The target was dUTP diphosphatase.

Target sequence: MSNLYIQRLTNLAVIPTRETADSAGMDVRACLWSETVTIYPPAGAKLERKPIEGIIGIYPGERALIPTGLKMSVDADHCIKFYPRSGLSLKNGMTLINCVGVGDRDYPGEYFITLVNHSHKVFLLEHGERCCQLMVERVEPVTVVEVEQLPGVESQRKGGFGSTGRK

Starting binder: MKREIHRTLGELKGMEDGPEAAEARLKILLLQFKLFKAANPSEAEIADMRYFADFLAVFYGKDNPLVQQIKAVFAN

Structure prediction before any mutation:
Amino acid sequence: MSNLYIQRLTNLAVIPTRETADSAGMDVRACLWSETVTIYPPAGAKLERKPIEGIIGIYPGERALIPTGLKMSVDADHCIKFYPRSGLSLKNGMTLINCVGVGDRDYPGEYFITLVNHSHKVFLLEHGERCCQLMVERVEPVTVVEVEQLPGVESQRKGGFGSTGRK
Amino acid sequence: MKREIHRTLGELKGMEDGPEAAEARLKILLLQFKLFKAANPSEAEIADMRYFADFLAVFYGKDNPLVQQIKAVFAN
Repeated sequence: MSNLYIQRLTNLAVIPTRETADSAGMDVRACLWSETVTIYPPAGAKLERKPIEGIIGIYPGERALIPTGLKMSVDADHCIKFYPRSGLSLKNGMTLINCVGVGDRDYPGEYFITLVNHSHKVFLLEHGERCCQLMVERVEPVTVVEVEQLPGVESQRKGGFGSTGRK
Repeated sequence: MKREIHRTLGELKGMEDGPEAAEARLKILLLQFKLFKAANPSEAEIADMRYFADFLAVFYGKDNPLVQQIKAVFAN
């Protein structure tokens, strides 16, 4: 069993939790009371948007750096991966612009969640709302070995598509 | 205004997409615009809110009564 170490940068930040004991991911929640949110509009320069009453609007096509109020670290040979929530994606058209966020073990800063609004509606994100999930994952140490031929297999793979050969 | 924002957001989260959900979003945005104006925003912050109000007019129609109220918050 490995550890996830968490430092809250404000008492308003929420510690990630699993919804159930068997949940694969831990819910990551927005921290919107003490920080502006960096917004990348679909056109124009990035801007800083202030949450109002702990609520930020993310407009169609915008990408947003959502603060978590958390610094995090993990034990050796592990990393943190951030994944979209299926409900947020399906119902609200919100996902992660980077598809999967990769948190290296030695990243020293606050974690931000990079949400993108793919809908045609304003998405109103509330402080403490689940905006993604994380998993602590083992990183297999590998040595990269360049070869002229892959070891151990004579392949009969021909044609990556189509089931018929030309004769 | 604060309590109404949070109450309306709770209702919105339970709504299906449609005219009622659109109205709830616009009511929340109107209240946020009013609170934001009262907080003495910077010129850059005002420009962002005006940009968004123009965007709402495109999506919801310039004749929408809530859109008209939203645009009026920072009009001069």

The structures and binding effects described here, however plausible, were all computed rather than measured.

## R25K in helix 2

The first mutant, R25K, left predicted binding essentially unchanged. The binder's Arg25 had rested against target Lys121, putting two positive charges close together. Lysine instead lay against target Leu124 and hydrogen-bonded to the backbone of target Val122, as did binder Tyr60. Elsewhere, binder Phe55 gained contact with target Tyr59, while binder His6 lost target Ile55. The rearrangement brought no net benefit, and the starting design remained the running best.

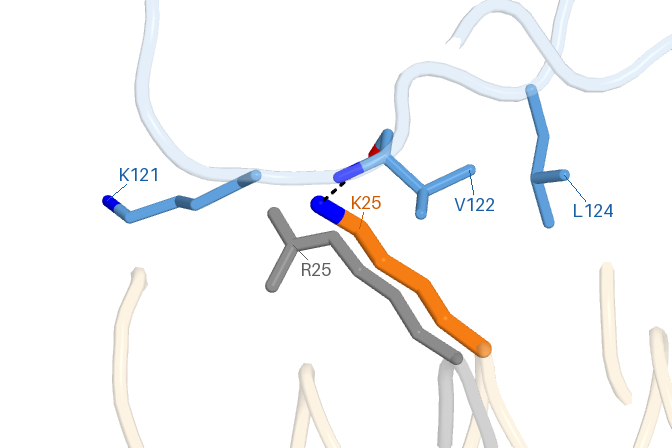
R25K is shown with the old side chain in gray, the new one in orange, and target Lys121, Val122 and Leu124 in blue. Throughout, dashed lines are the polar contacts of just the one model drawn; the text goes by what most predictions agree on, which may be fewer bonds.

## L29M in helix 2

The predicted effect of L29M was neutral, and it was not kept. The binder's Leu29 had only grazed target Val122 and Leu124. Methionine made fuller contact with Val122, but binder Gln32 lost its hydrogen bond to the backbone of target Ile55, so the gain and loss may have cancelled.

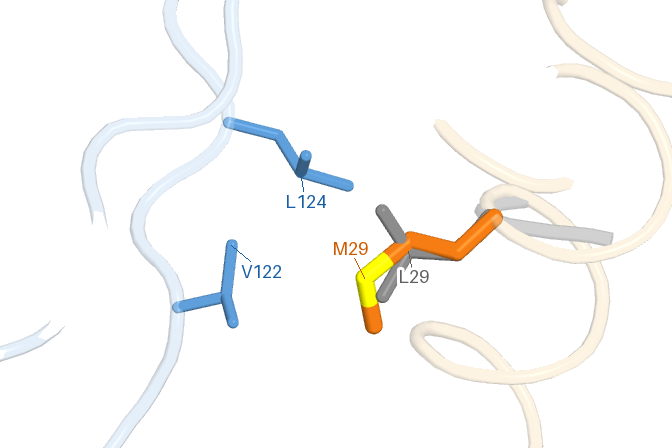
L29M is shown beside target Val122 and Leu124.

## K2R in helix 1

With K2R, predicted binding stayed about the same, so Lys2 remained in the binder. Both side chains lay against target Glu53 and formed a salt bridge with it, as one would expect of two long, positively charged residues. The salt bridge between binder Glu45 and target Lys50 disappeared at no evident cost.

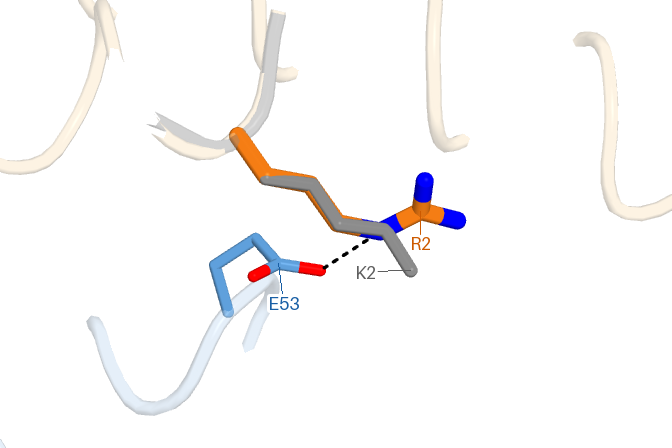
K2R is shown next to target Glu53.

## L12I in helix 1

L12I was predicted to weaken binding and was dropped. The binder's Leu12 had made only glancing contact with target Leu124, and the mutant could not be placed reliably on the target, so the contacts did not explain the loss. Isoleucine branches closer to the backbone and may have suited the helix less well.

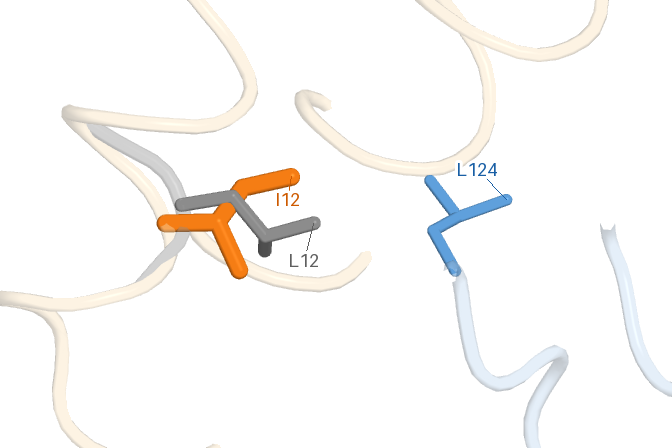
L12I is shown with target Leu124.

## H6M in helix 1

The predicted effect of H6M was strongly negative, and histidine was retained. The binder's His6 had sat against target Glu53 and Ile55 and hydrogen-bonded to the Glu53 backbone. Methionine cannot donate such a bond through its side chain, which may account for the loss, although the mutant gave no trustworthy complex in which to check.

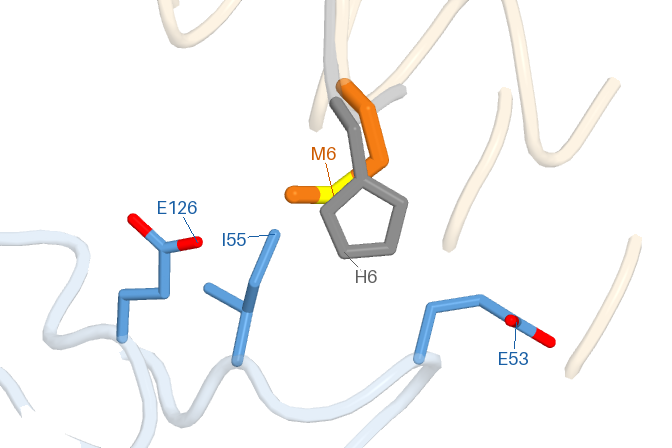
H6M is shown among target Glu53, Ile55 and Glu126.

## R25W in helix 2

Predicted binding was greatly reduced by R25W, which was discarded. Tryptophan removed the binder's positive charge beside target Lys121, but the binder's placement became uncertain. A large, rigid ring may have been hard to fit where flexible arginine and lysine had both been accommodated.

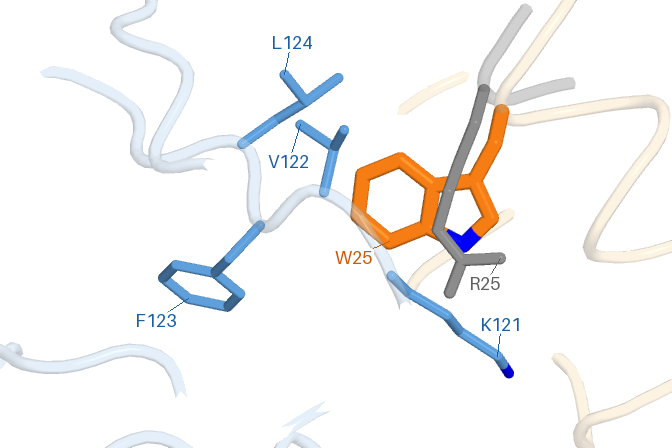
R25W is shown alongside target Lys121, Val122, Phe123 and Leu124.

## R25D in helix 2

R25D had a negative predicted effect and was not carried forward. On charge alone, aspartate should have been a better neighbour than arginine for target Lys121, yet no dependable binding geometry emerged. Aspartate favors helices poorly, and its charge may also have been costly near hydrophobic target Val122 and Leu124.

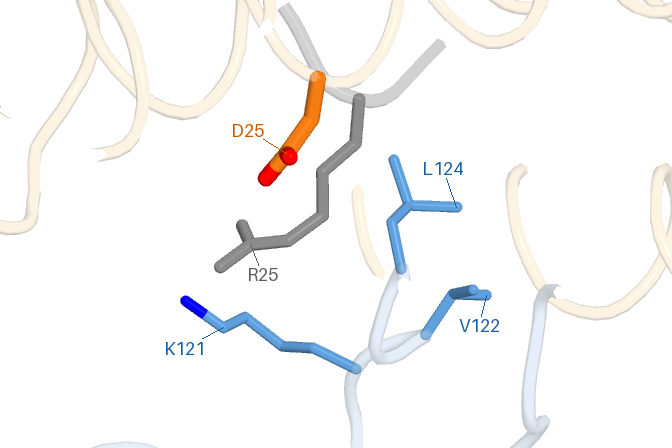
R25D is shown with target Lys121, Val122 and Leu124.

## I28Y in helix 2

The I28Y mutant showed reduced predicted binding, leaving the starting design as the running best. The binder's Ile28 had made a hydrophobic contact with target Leu124. Tyrosine's contacts could not be assigned with confidence, but its longer ring and polar hydroxyl plausibly fitted this spot less well than a compact aliphatic side chain.

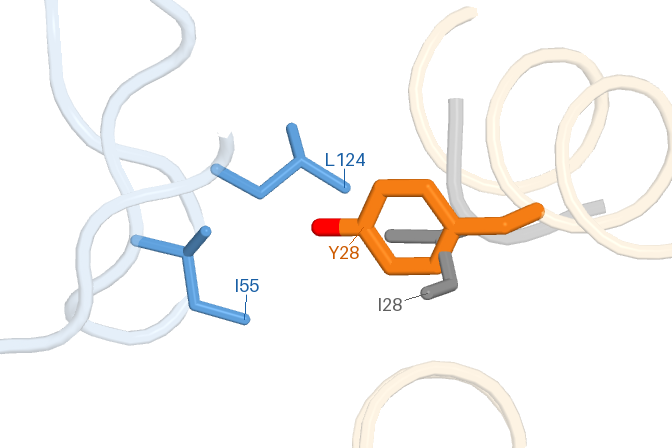
I28Y is shown near target Ile55 and Leu124.

## F52Q in helix 3

F52Q was predicted to strengthen binding greatly, and this mutant became the running best. The binder's Phe52 had lain against target Tyr59 and Val122. Glutamine gave up Val122, kept Tyr59 while adding a hydrogen bond to it, and reached target Arg49. Binder Phe55 and Leu56 also settled against Tyr59, although the salt bridge from binder Glu45 to target Lys50 was lost. A slimmer, polar side chain probably both partnered the target's tyrosine and let the rest of helix 3 close around it.

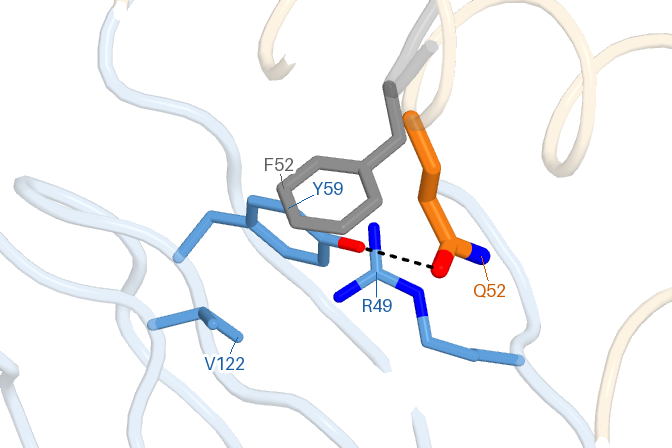
F52Q is shown among target Arg49, Tyr59 and Val122.

## K2N in helix 1

Added to the F52Q design, K2N left predicted binding about level and was not adopted. Asparagine preserved the lysine's contact with target Glu53 but lacked the charge for a salt bridge. Binder Glu45 meanwhile paired with target Lys50 again, so either one bridge compensated for the other or neither mattered much.

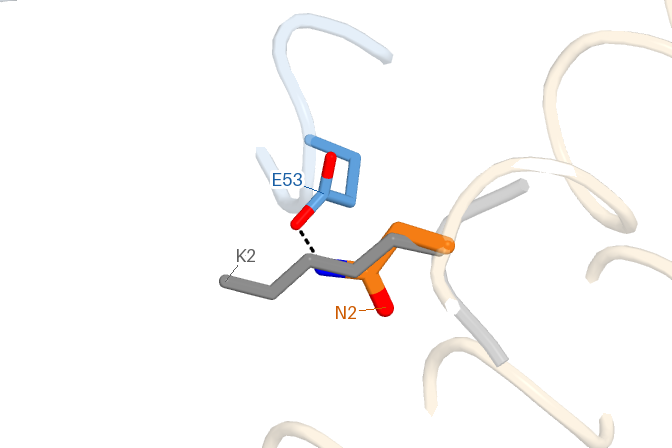
K2N is shown beside target Glu53.

## F36Y in helix 2

F36Y made no appreciable difference to predicted binding, and phenylalanine stayed. Either ring rested on target Lys50 and Ile52, and the added hydroxyl found no steady hydrogen-bonding partner on the target. The binder's loop residue Asp17 gained contact with target Lys121, without apparent benefit.

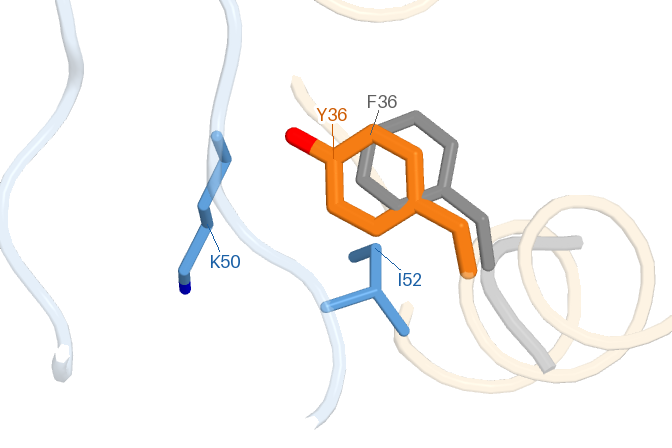
F36Y is shown with target Lys50 and Ile52.

## A44E in helix 3

For A44E the predicted effect was neutral, so the running best stood. Neither alanine nor glutamate at this binder position made a lasting contact with the target, which probably left the new charge with little to contribute.

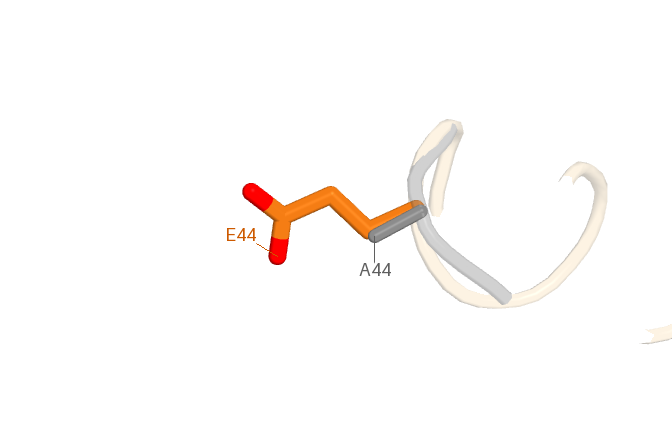
A44E is shown with no target residue close enough to be drawn.

## F59Y in helix 3

Predicted binding was effectively unchanged by F59Y, which was set aside. The binder's Phe59 leaned on target His120 in the running best, and tyrosine did the same, suggesting that the shared ring supplied the contact. Binder Asp17 again came against target Lys121.

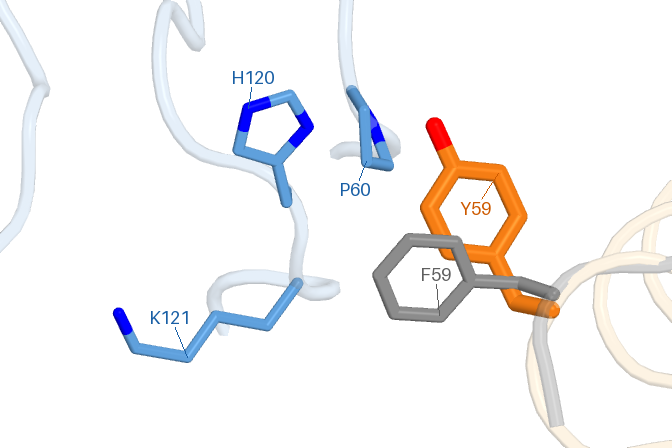
F59Y is shown near target Pro60, His120 and Lys121.

## R25T in helix 2

R25T improved predicted binding and joined F52Q in the running best. In the F52Q design, binder Arg25 had hydrogen-bonded to the backbone of target Val122 but still pressed against positively charged target Lys121. Threonine exchanged these contacts for one with target Leu124. Binder Leu29 also came against Val122, and binder Tyr60 hydrogen-bonded to that residue's backbone.

Removing the positive charge seemed an incomplete explanation, since tryptophan and aspartate had done that too. Lysine, for its part, had produced the Leu124 contact and the Tyr60 bond without a gain. Threonine's advantage may have lain in being both small and uncharged, though the other substitutions were made without F52Q and were not strictly comparable.

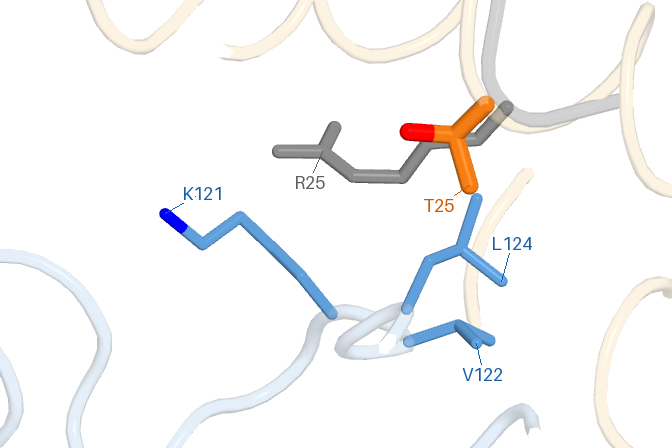
R25T is shown beside target Lys121, Val122 and Leu124.

## F36L in helix 2

Against the new running best, F36L had a neutral predicted effect and was not kept. Leucine only brushed target Lys50 and Ile52, where phenylalanine had made full contact, and binder Asp48 lost touch with target Leu47. Tolerance of both leucine and tyrosine suggested that this binder position was undemanding.

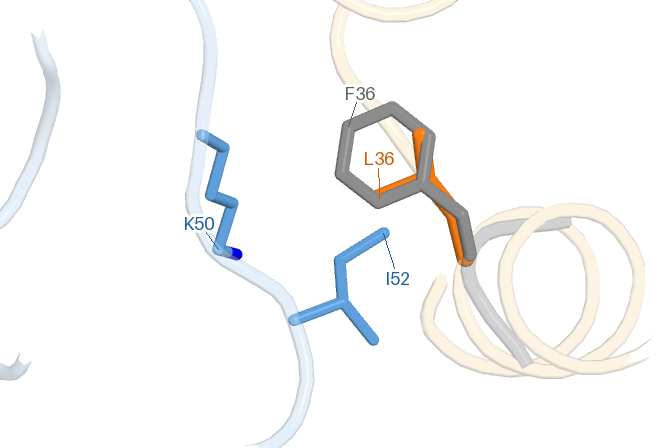
F36L is shown next to target Lys50 and Ile52.

## Q32L in helix 2

Q32L was predicted neither to strengthen nor to weaken binding appreciably, and glutamine was retained. The binder's Gln32 had touched target Ile52 and hydrogen-bonded to the backbones of Ile52 and Ile55. Leucine replaced those bonds with hydrophobic contact to both isoleucines, while binder His6 gained contact with target Ile55 and a hydrogen bond to target Glu126. The polar and nonpolar arrangements appeared to be a roughly even trade.

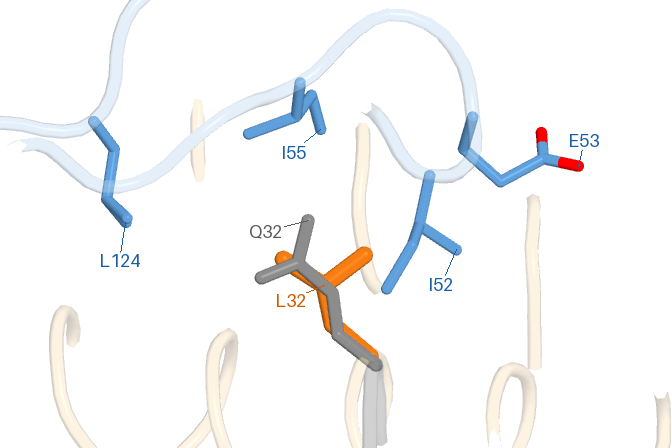
Q32L is shown among target Ile52, Glu53, Ile55 and Leu124.

## Q52Y in helix 3

Q52Y was predicted to weaken binding greatly and was rejected. The binder's Gln52 had contacted target Arg49 and Tyr59 and hydrogen-bonded to the latter. Tyrosine lay against target Pro42 instead, and the whole binder sat differently on the target. Together with the poorer showing of phenylalanine, this suggested that an aromatic ring was too bulky here, even one able to form a hydrogen bond.

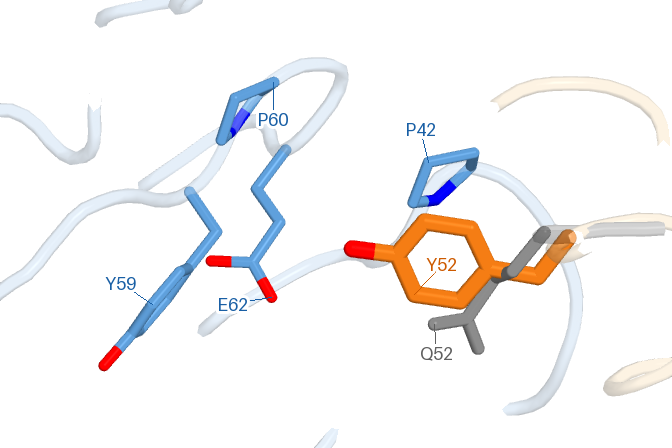
Q52Y is shown with the old binder laid onto the new pose, near target Pro42, Tyr59, Pro60 and Glu62.

## The overall best and what the target wants

The best design of the series carried R25T+F52Q. Its predicted binding was greatly improved over the start, and its interface was modelled with confidence.

Final binder: MKREIHRTLGELKGMEDGPEAAEATLKILLLQFKLFKAANPSEAEIADMRYQADFLAVFYGKDNPLVQQIKAVFAN

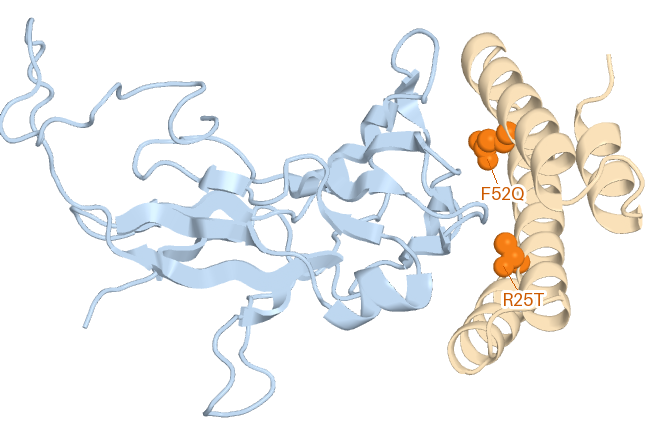
The whole final complex is shown with the target in pale blue, the binder in pale orange and the side chains of R25T+F52Q as orange spheres.

The predictions most clearly favored a slender, hydrogen-bonding glutamine at binder position 52, facing target Tyr59 with hydrophobic binder Phe55 and Leu56 alongside. Around target Val122 and Leu124, they favored small, uncharged threonine at binder position 25 and aliphatic side chains at 28 and 29. In helix 1, they favored keeping Leu12 and also His6, which hydrogen-bonded to target Glu53.

The modelled interface also included binder Leu9 against target Ile55 and Leu124, and hydrogen bonds from binder Tyr51 to target Glu62 and from binder Tyr60 to the target Val122 backbone. Salt bridges joined binder Lys13, Asp17 and Asp48 to target Glu126, Lys121 and Arg49, respectively. None of these binder residues was mutated, so their individual importance remained untested. Binder positions 2, 29, 32, 36, 44 and 59 tolerated the substitutions tried without benefiting from them.

The predictions argued against aromatic rings at binder positions 25, 28 and 52, aspartate at 25, isoleucine at 12, and giving up the hydrogen-bonding histidine at 6 for methionine.